Mutating a nanobody against a Bacillus acyl carrier protein

The starting design is a 123-residue nanobody that sits against a largely helical face of its target, an acyl carrier protein from Bacillus.

Target sequence: MEDSLSKAVLDIISSFDGVNIGSEQVDFNKQLINYGVDSITFIKIIVKIENEFKIEIDDSVLNQNSLSTIQNIVKYLKNNVHEGRI

Starting nanobody: QVQLVESGGGLVQAGGSLRLSCAASGFTRRPDAMGWYRQAPGKEREFVAAIRTRKGSTYYADSVKGRFTISRDNAKNTVYLQMNSLKPEDTAVYYCAVIGLDLSDGNKFKDYWGQGTQVTVSS

Co-folded model of the target and the binder:
Amino acid sequence: MEDSLSKAVLDIISSFDGVNIGSEQVDFNKQLINYGVDSITFIKIIVKIENEFKIEIDDSVLNQNSLSTIQNIVKYLKNNVHEGRI
Amino acid sequence: QVQLVESGGGLVQAGGSLRLSCAASGFTRRPDAMGWYRQAPGKEREFVAAIRTRKGSTYYADSVKGRFTISRDNAKNTVYLQMNSLKPEDTAVYYCAVIGLDLSDGNKFKDYWGQGTQVTVSS
Repeated sequence: MEDSLSKAVLDIISSFDGVNIGSEQVDFNKQLINYGVDSITFIKIIVKIENEFKIEIDDSVLNQNSLSTIQNIVKYLKNNVHEGRI
Repeated sequence: QVQLVESGGGLVQAGGSLRLSCAASGFTRRPDAMGWYRQAPGKEREFVAAIRTRKGSTYYADSVKGRFTISRDNAKNTVYLQMNSLKPEDTAVYYCAVIGLDLSDGNKFKDYWGQGTQVTVSS
């Protein structure tokens, strides 16, 4: 993973109330719901990512299984965001 | 300025149906999502349903899946909550909510809430 991309994703996710990632080593494969990400928080995370990275995430990807972990989000961004901002 | 107007609440017998409406106006850009929360007396406000305004993806609390359906009329910036098979535990004030980034305020989320509409389900 890119350290800077992973850090940006972590910063976005951890910025929301009720999300509890902790300060210890982060498990990028743990389900976001287990960090306290409910459906509204997930929508906010996706919207924030779309705005920060200047992308549109398609509905087929937005099912919670496809972007349900930090690693899945980072991998998606690596594959779908063009050079320039990231 | 953003205004949210809920309608469609009322008294209904268990097993009945209601349809809530929420019209949103006055926003400078389309909200990113619209949805519903509810609050019963003495309980915390809980999520019910939401819909992404551009993509139409829907999200539901487990307690209402299969009974409630959220939909949107894009032309009117209105969302609907069709509530079927109502139970006494669905009794609450239902609040419409709009979720949107405020690009002029550090890209922070602004959540707007309506005044709520009472839904009462009698046994």

All structures and outcomes here come from computation, and none from experiment. Numbering is sequential along each chain, without an antibody scheme.

The nanobody's framework residues Y37 and F47 lie against target I40. In CDR2, R52 and R54 form salt bridges with target E50 and E56. In CDR3, F109 nestles among target F16, K44, V47 and K48, while D111 pairs with target K44. Each candidate adds mutations to the parent, the best nanobody so far.

What does R30L+R52F do to the starting design?

Prediction: The modelled interaction gets stronger, and this candidate becomes the parent. Position 52 trades its salt bridge for contact with target I43, I46, V47 and L62, a hydrophobic patch suited to an aromatic ring. Position 30, in CDR1, has no lasting contact either way, so F52 is the likelier cause, though it is not tested alone.

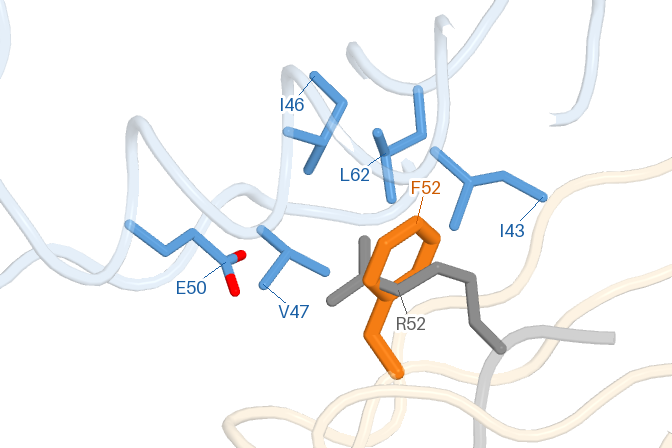
R52F beside target I43, I46, V47, E50 and L62, with the old side chain gray, the new one orange and target residues blue. Each close-up shows one of several predicted models, with close polar atoms joined by dashes; the text follows the consensus of the predictions, so the two can differ.

How does D32N+K55Y fare?

Prediction: It is a poorer predicted binder. N32 touches target V47 as D32 does. Y55 moves to target I57, D59 and L62, giving up lysine's salt bridge with target D58. A positive charge may suit this acidic stretch better.

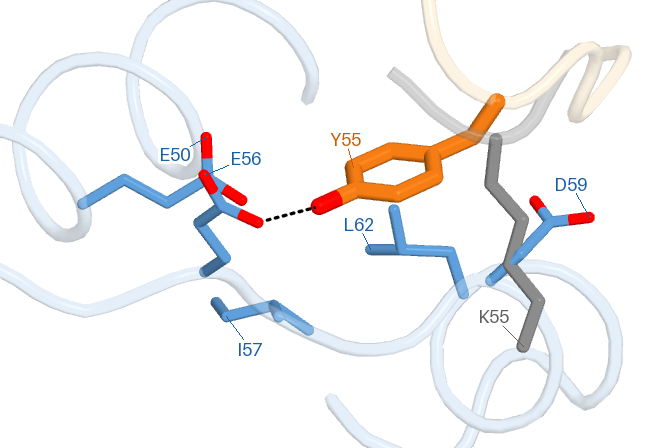
K55Y near target E56, I57, D59 and L62, with the parent overlaid on the new pose.

What follows from N107D+D111T?

Prediction: The candidate is expected to be a stronger binder and replaces the parent. D107 only grazes target K48, and position 111 loses its salt bridge with target K44, so the local contacts do not explain the gain. It may come from new hydrogen bonds elsewhere, joining binder Y37 to target S39 and I40, and binder T58 to target N63.

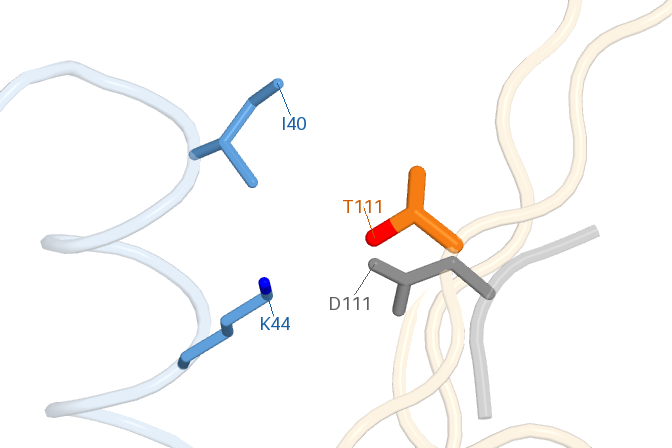
D111T beside target I40 and K44.

How does Y59M+F109Q compare?

Prediction: The modelled interaction is about unchanged, and the parent stays. M59 keeps contact with target F42 and L62. Q109 leaves target V47 and K48 but makes hydrogen bonds to target S15, D17 and K44, while binder R54 gains a salt bridge with target E50. Gains and losses may cancel.

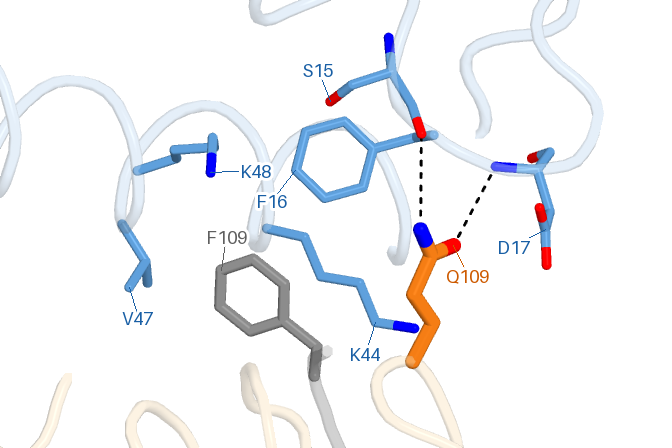
F109Q among target S15, F16, D17, K44, V47 and K48.

What happens with D32L+R54K?

Prediction: This is a far poorer predicted binder. In the parent, D32 touches target V47, and R54 lies against target E50 and hydrogen-bonds to target N51. The candidate cannot be placed reliably on the target, so there are no new contacts to explain the loss.

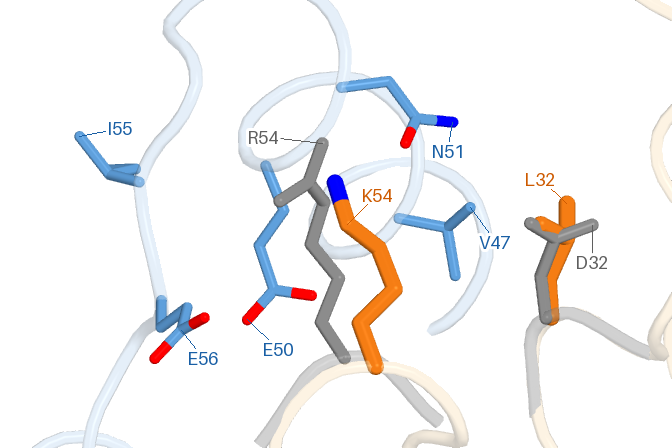
R54K and D32L overlaid on the parent's pose, near target V47, E50 and N51.

What is the effect of T58H+G100Q+F109Y?

Prediction: The modelled interaction gets stronger, and all three mutations carry forward. H58 keeps the backbone hydrogen bonds to target D59 and N63 and adds a side-chain bond to D59. Y109 retains the ring's contacts and adds hydrogen bonds with target K44 and N51. Q100 has no lasting contact. Adding polar bonds without sacrificing packing plausibly helps, but the credit cannot be divided.

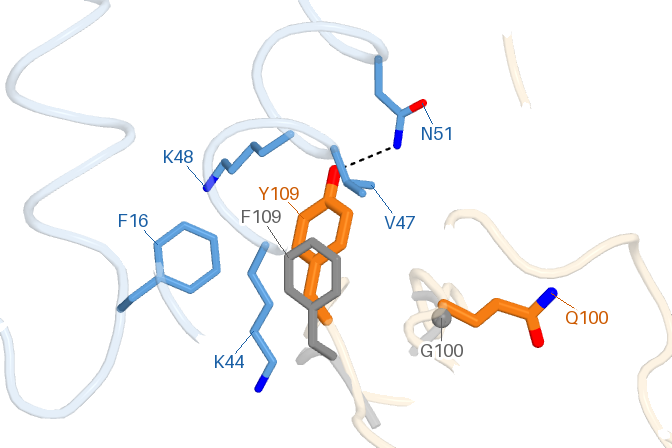
F109Y and G100Q with target F16, K44, V47, K48 and N51.

Where does S57A+H58Q+Y59F lead?

Prediction: The modelled interaction gets much weaker. A57 lacks serine's hydroxyl and loses its bonds to target I57 and D59, Q58 lets go of target D59 and N63, and F59 no longer reaches target L62 or N63. The nanobody also shifts, suggesting that this polar segment helps position it.

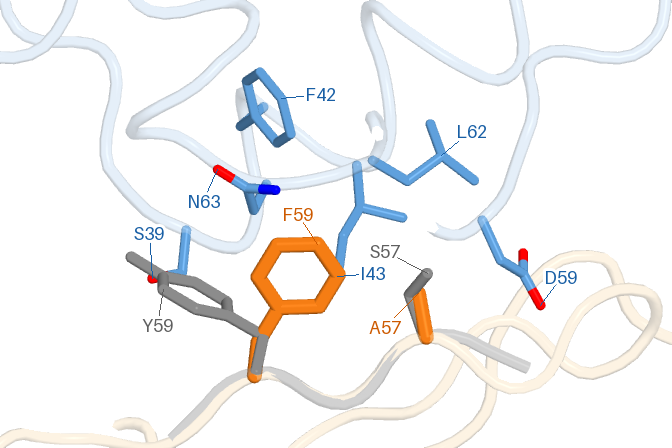
Y59F and S57A near target F42, D59, L62 and N63, with the parent overlaid on the new pose.

What about G56R+Y109I?

Prediction: A much weaker binder is expected. R56, like the glycine, only brushes target D59. I109 keeps tyrosine's packing partners but loses the hydrogen bonds with target K44 and N51, and binder K55 loses its salt bridge. Either mutation could be responsible.

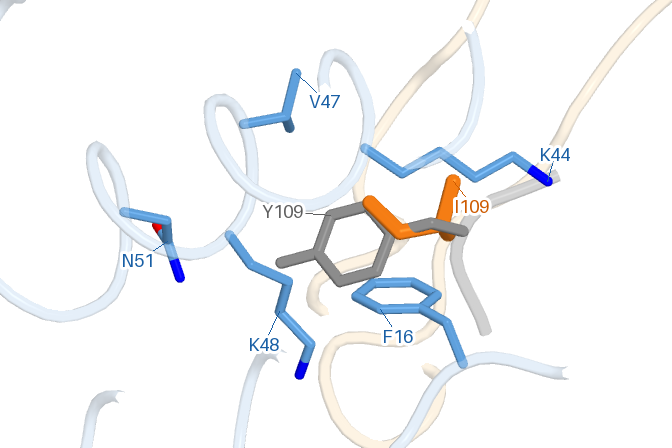
Y109I among target F16, K44, V47, K48 and N51.

What does F52I+H58T change?

Prediction: The candidate is a far poorer predicted binder. I52 reaches only target I46, leaving target I43, V47 and L62, and T58 keeps just a backbone bond to target D59. Isoleucine is hydrophobic but probably too small to span the patch.

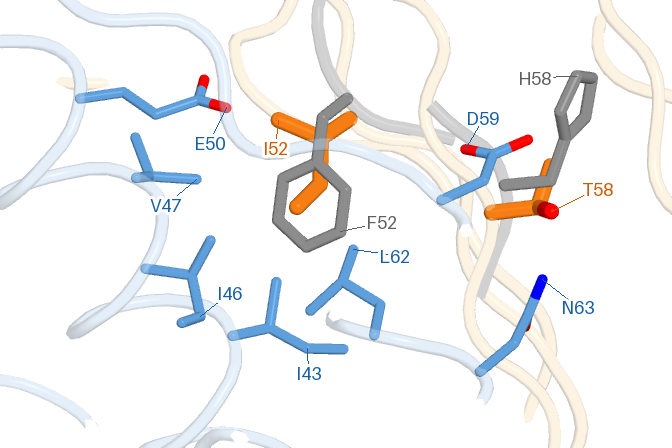
F52I and H58T with target I43, I46, V47, D59, L62 and N63.

How does S57R+Y109Q+T111E turn out?

Prediction: The modelled interaction becomes far weaker. R57 and E111 form salt bridges with target E50 and K44, respectively, but Q109 loses target V47, K48 and N51, and binder K55 loses its bridge to target D58. The new charge pairs apparently cannot make up the difference.

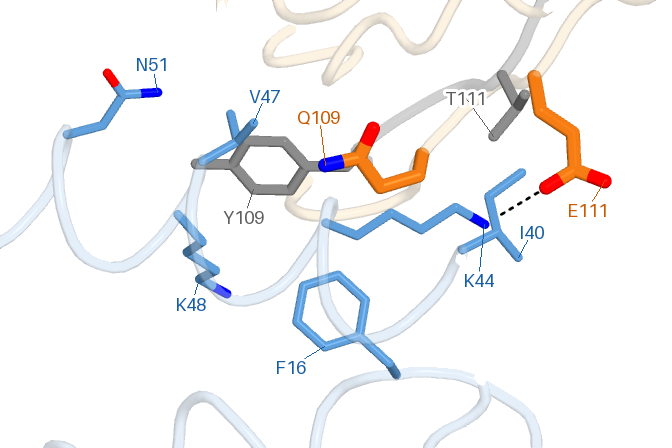
Y109Q and T111E near target F16, I40, K44, V47, K48 and N51.

What comes of K55L+H58I?

Prediction: It is expected to be a weaker binder. L55 touches target E56 and D58 but cannot pair with their charges. I58 keeps the backbone bonds and loses the side-chain bond to target D59. Nonpolar side chains seem a poor match for this acidic edge.

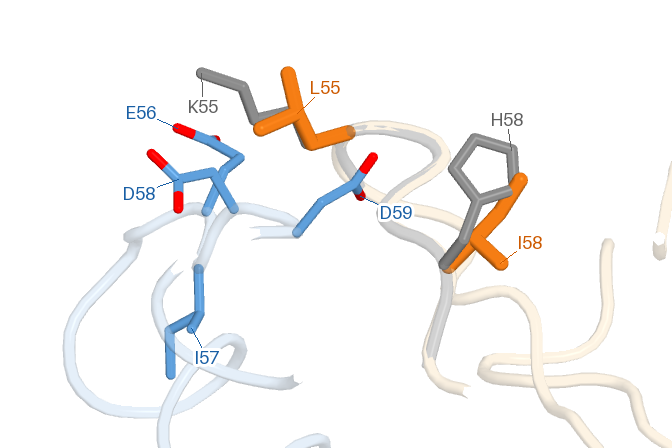
H58I and K55L beside target E56, I57, D58 and D59.

How does H58F+Y59E fare?

Prediction: It is a much poorer predicted binder. No dependable placement emerges, so the cause is uncertain. One possibility is that glutamate brings a charge to where Y59 rests against the hydrophobic target residues F42 and L62.

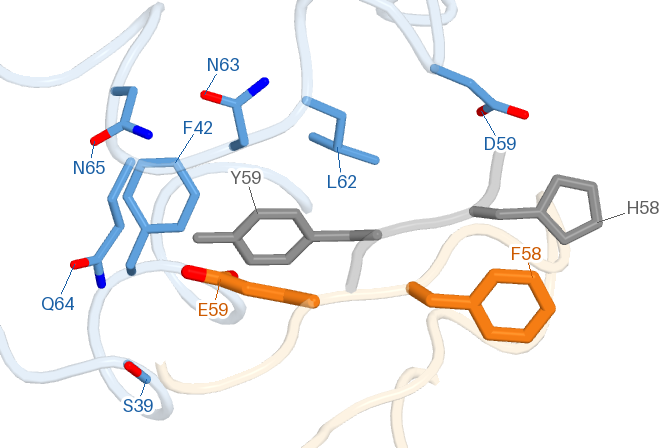
Y59E and H58F with target F42, D59, L62 and N63.

What does L30S+H58T+Y109F do?

Prediction: Expected binding is about the same, so the parent is kept. S30 has no lasting contact, and T58 still bonds to target D59 and N63. F109 keeps the ring's packing without the hydrogen bonds, a loss perhaps offset by a new salt bridge from binder D107 to target K48.

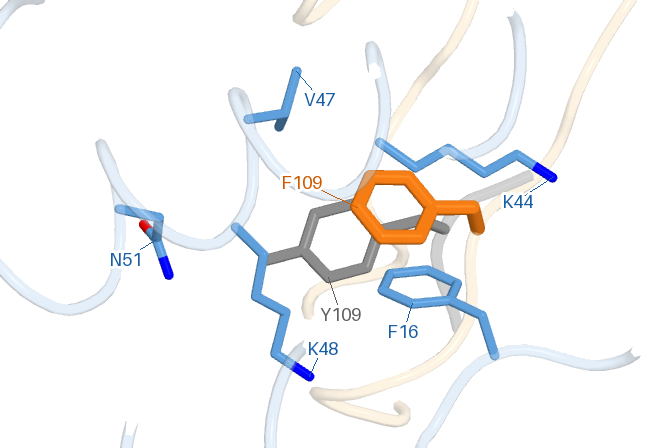
Y109F among target F16, K44, V47, K48 and N51.

What results from R54P+Y59K+L101I?

Prediction: The modelled interaction gets weaker. Position 54 exchanges target E50 for E56, K59 keeps target F42 and L62 but loses N63, and I101 makes no lasting contact. Binder Y37 and S57 also lose hydrogen bonds to target S39 and D59. No single mutation can be blamed.

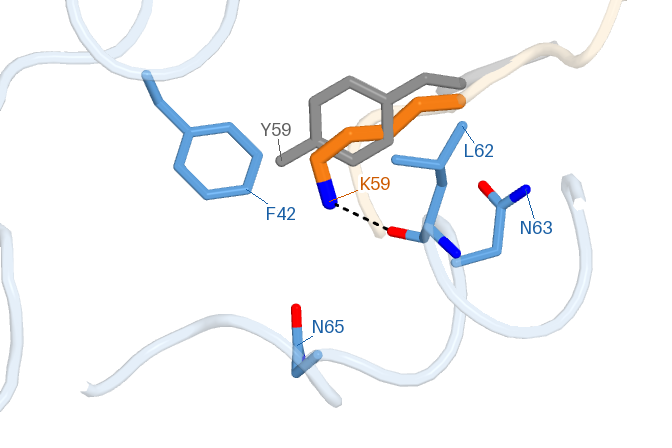
Y59K beside target F42, L62, N63 and N65.

How does F52R+Y109F compare?

Prediction: The candidate is expected to be a far weaker binder. R52 regains its salt bridge with target E50 but abandons the hydrophobic patch, and the nanobody shifts. F109 keeps its packing and is tolerated in L30S+H58T+Y109F, which points to position 52.

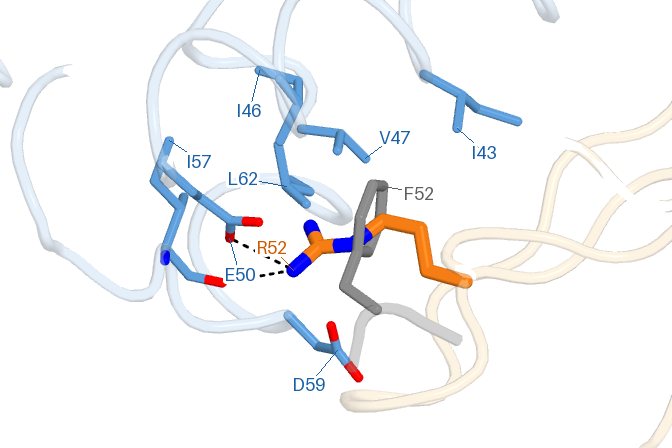
F52R near target I43, I46, V47, E50, I57 and L62.

And what of F52R+H58T?

Prediction: The modelled interaction gets much weaker. T58 preserves histidine's hydrogen bonds to target D59 and N63, whereas R52 again exchanges the patch for target E50. This supports the inference that the ring is worth more here than the salt bridge.

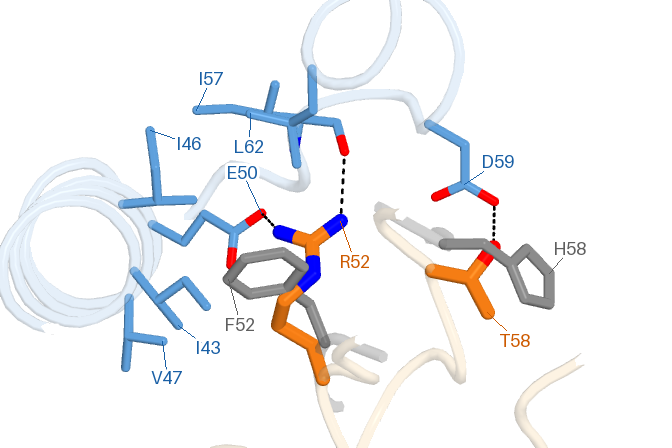
F52R and H58T with target I43, I46, V47, E50, D59 and L62.

What happens with D32N+R54L+Y109N?

Prediction: A far poorer predicted binder results. N32 still touches target V47, and L54 lies against target E50 and E56. The short N109 reaches target F16 and K44 but loses V47, K48 and N51. That reduced coverage may contribute, as may the loss of backbone bonds from binder H58 and Y60 to target N63.

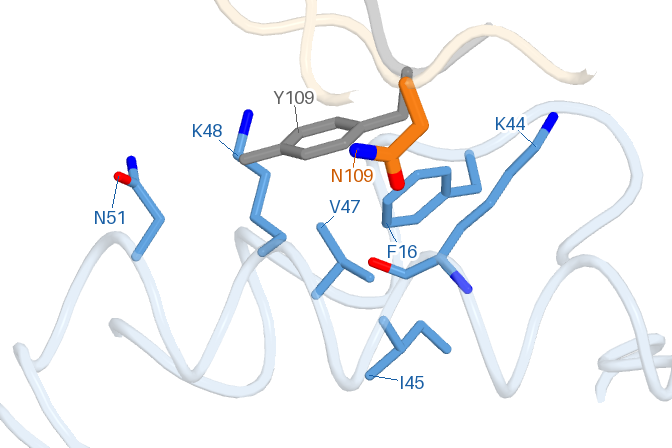
Y109N among target F16, K44, V47, K48 and N51.

The best design overall carries R30L+R52F+T58H+G100Q+N107D+F109Y+D111T and is expected to be a much stronger binder than the starting nanobody.

Final sequence: QVQLVESGGGLVQAGGSLRLSCAASGFTRLPDAMGWYRQAPGKEREFVAAIFTRKGSHYYADSVKGRFTISRDNAKNTVYLQMNSLKPEDTAVYYCAVIQLDLSDGDKYKTYWGQGTQVTVSS

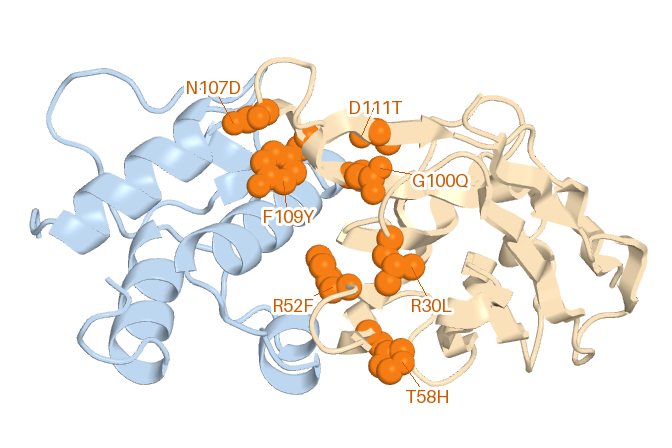
The final complex, with the target pale blue, the binder pale orange and side chains that differ from the start as orange spheres.

Against this target, the predictions favor two aromatic anchors: phenylalanine at binder position 52, covering target I43, I46, V47 and L62, and tyrosine or phenylalanine at 109, among target F16, K44, V47 and K48. Along the target's acidic edge, they favor binder K55 opposite target D58 and hydrogen-bonding side chains opposite target D59, namely serine at 57 and histidine or threonine at 58. Binder Y59 covers target F42 and L62, while framework Y37 holds target S39 and I40.

The predictions disfavor arginine or isoleucine at 52, losing the charge at 55, introducing one at 59, and replacing D32 or R54. Removing the ring at 109 usually accompanies a large predicted loss, although one glutamine candidate breaks even. Because every candidate combines mutations, these preferences remain inferences.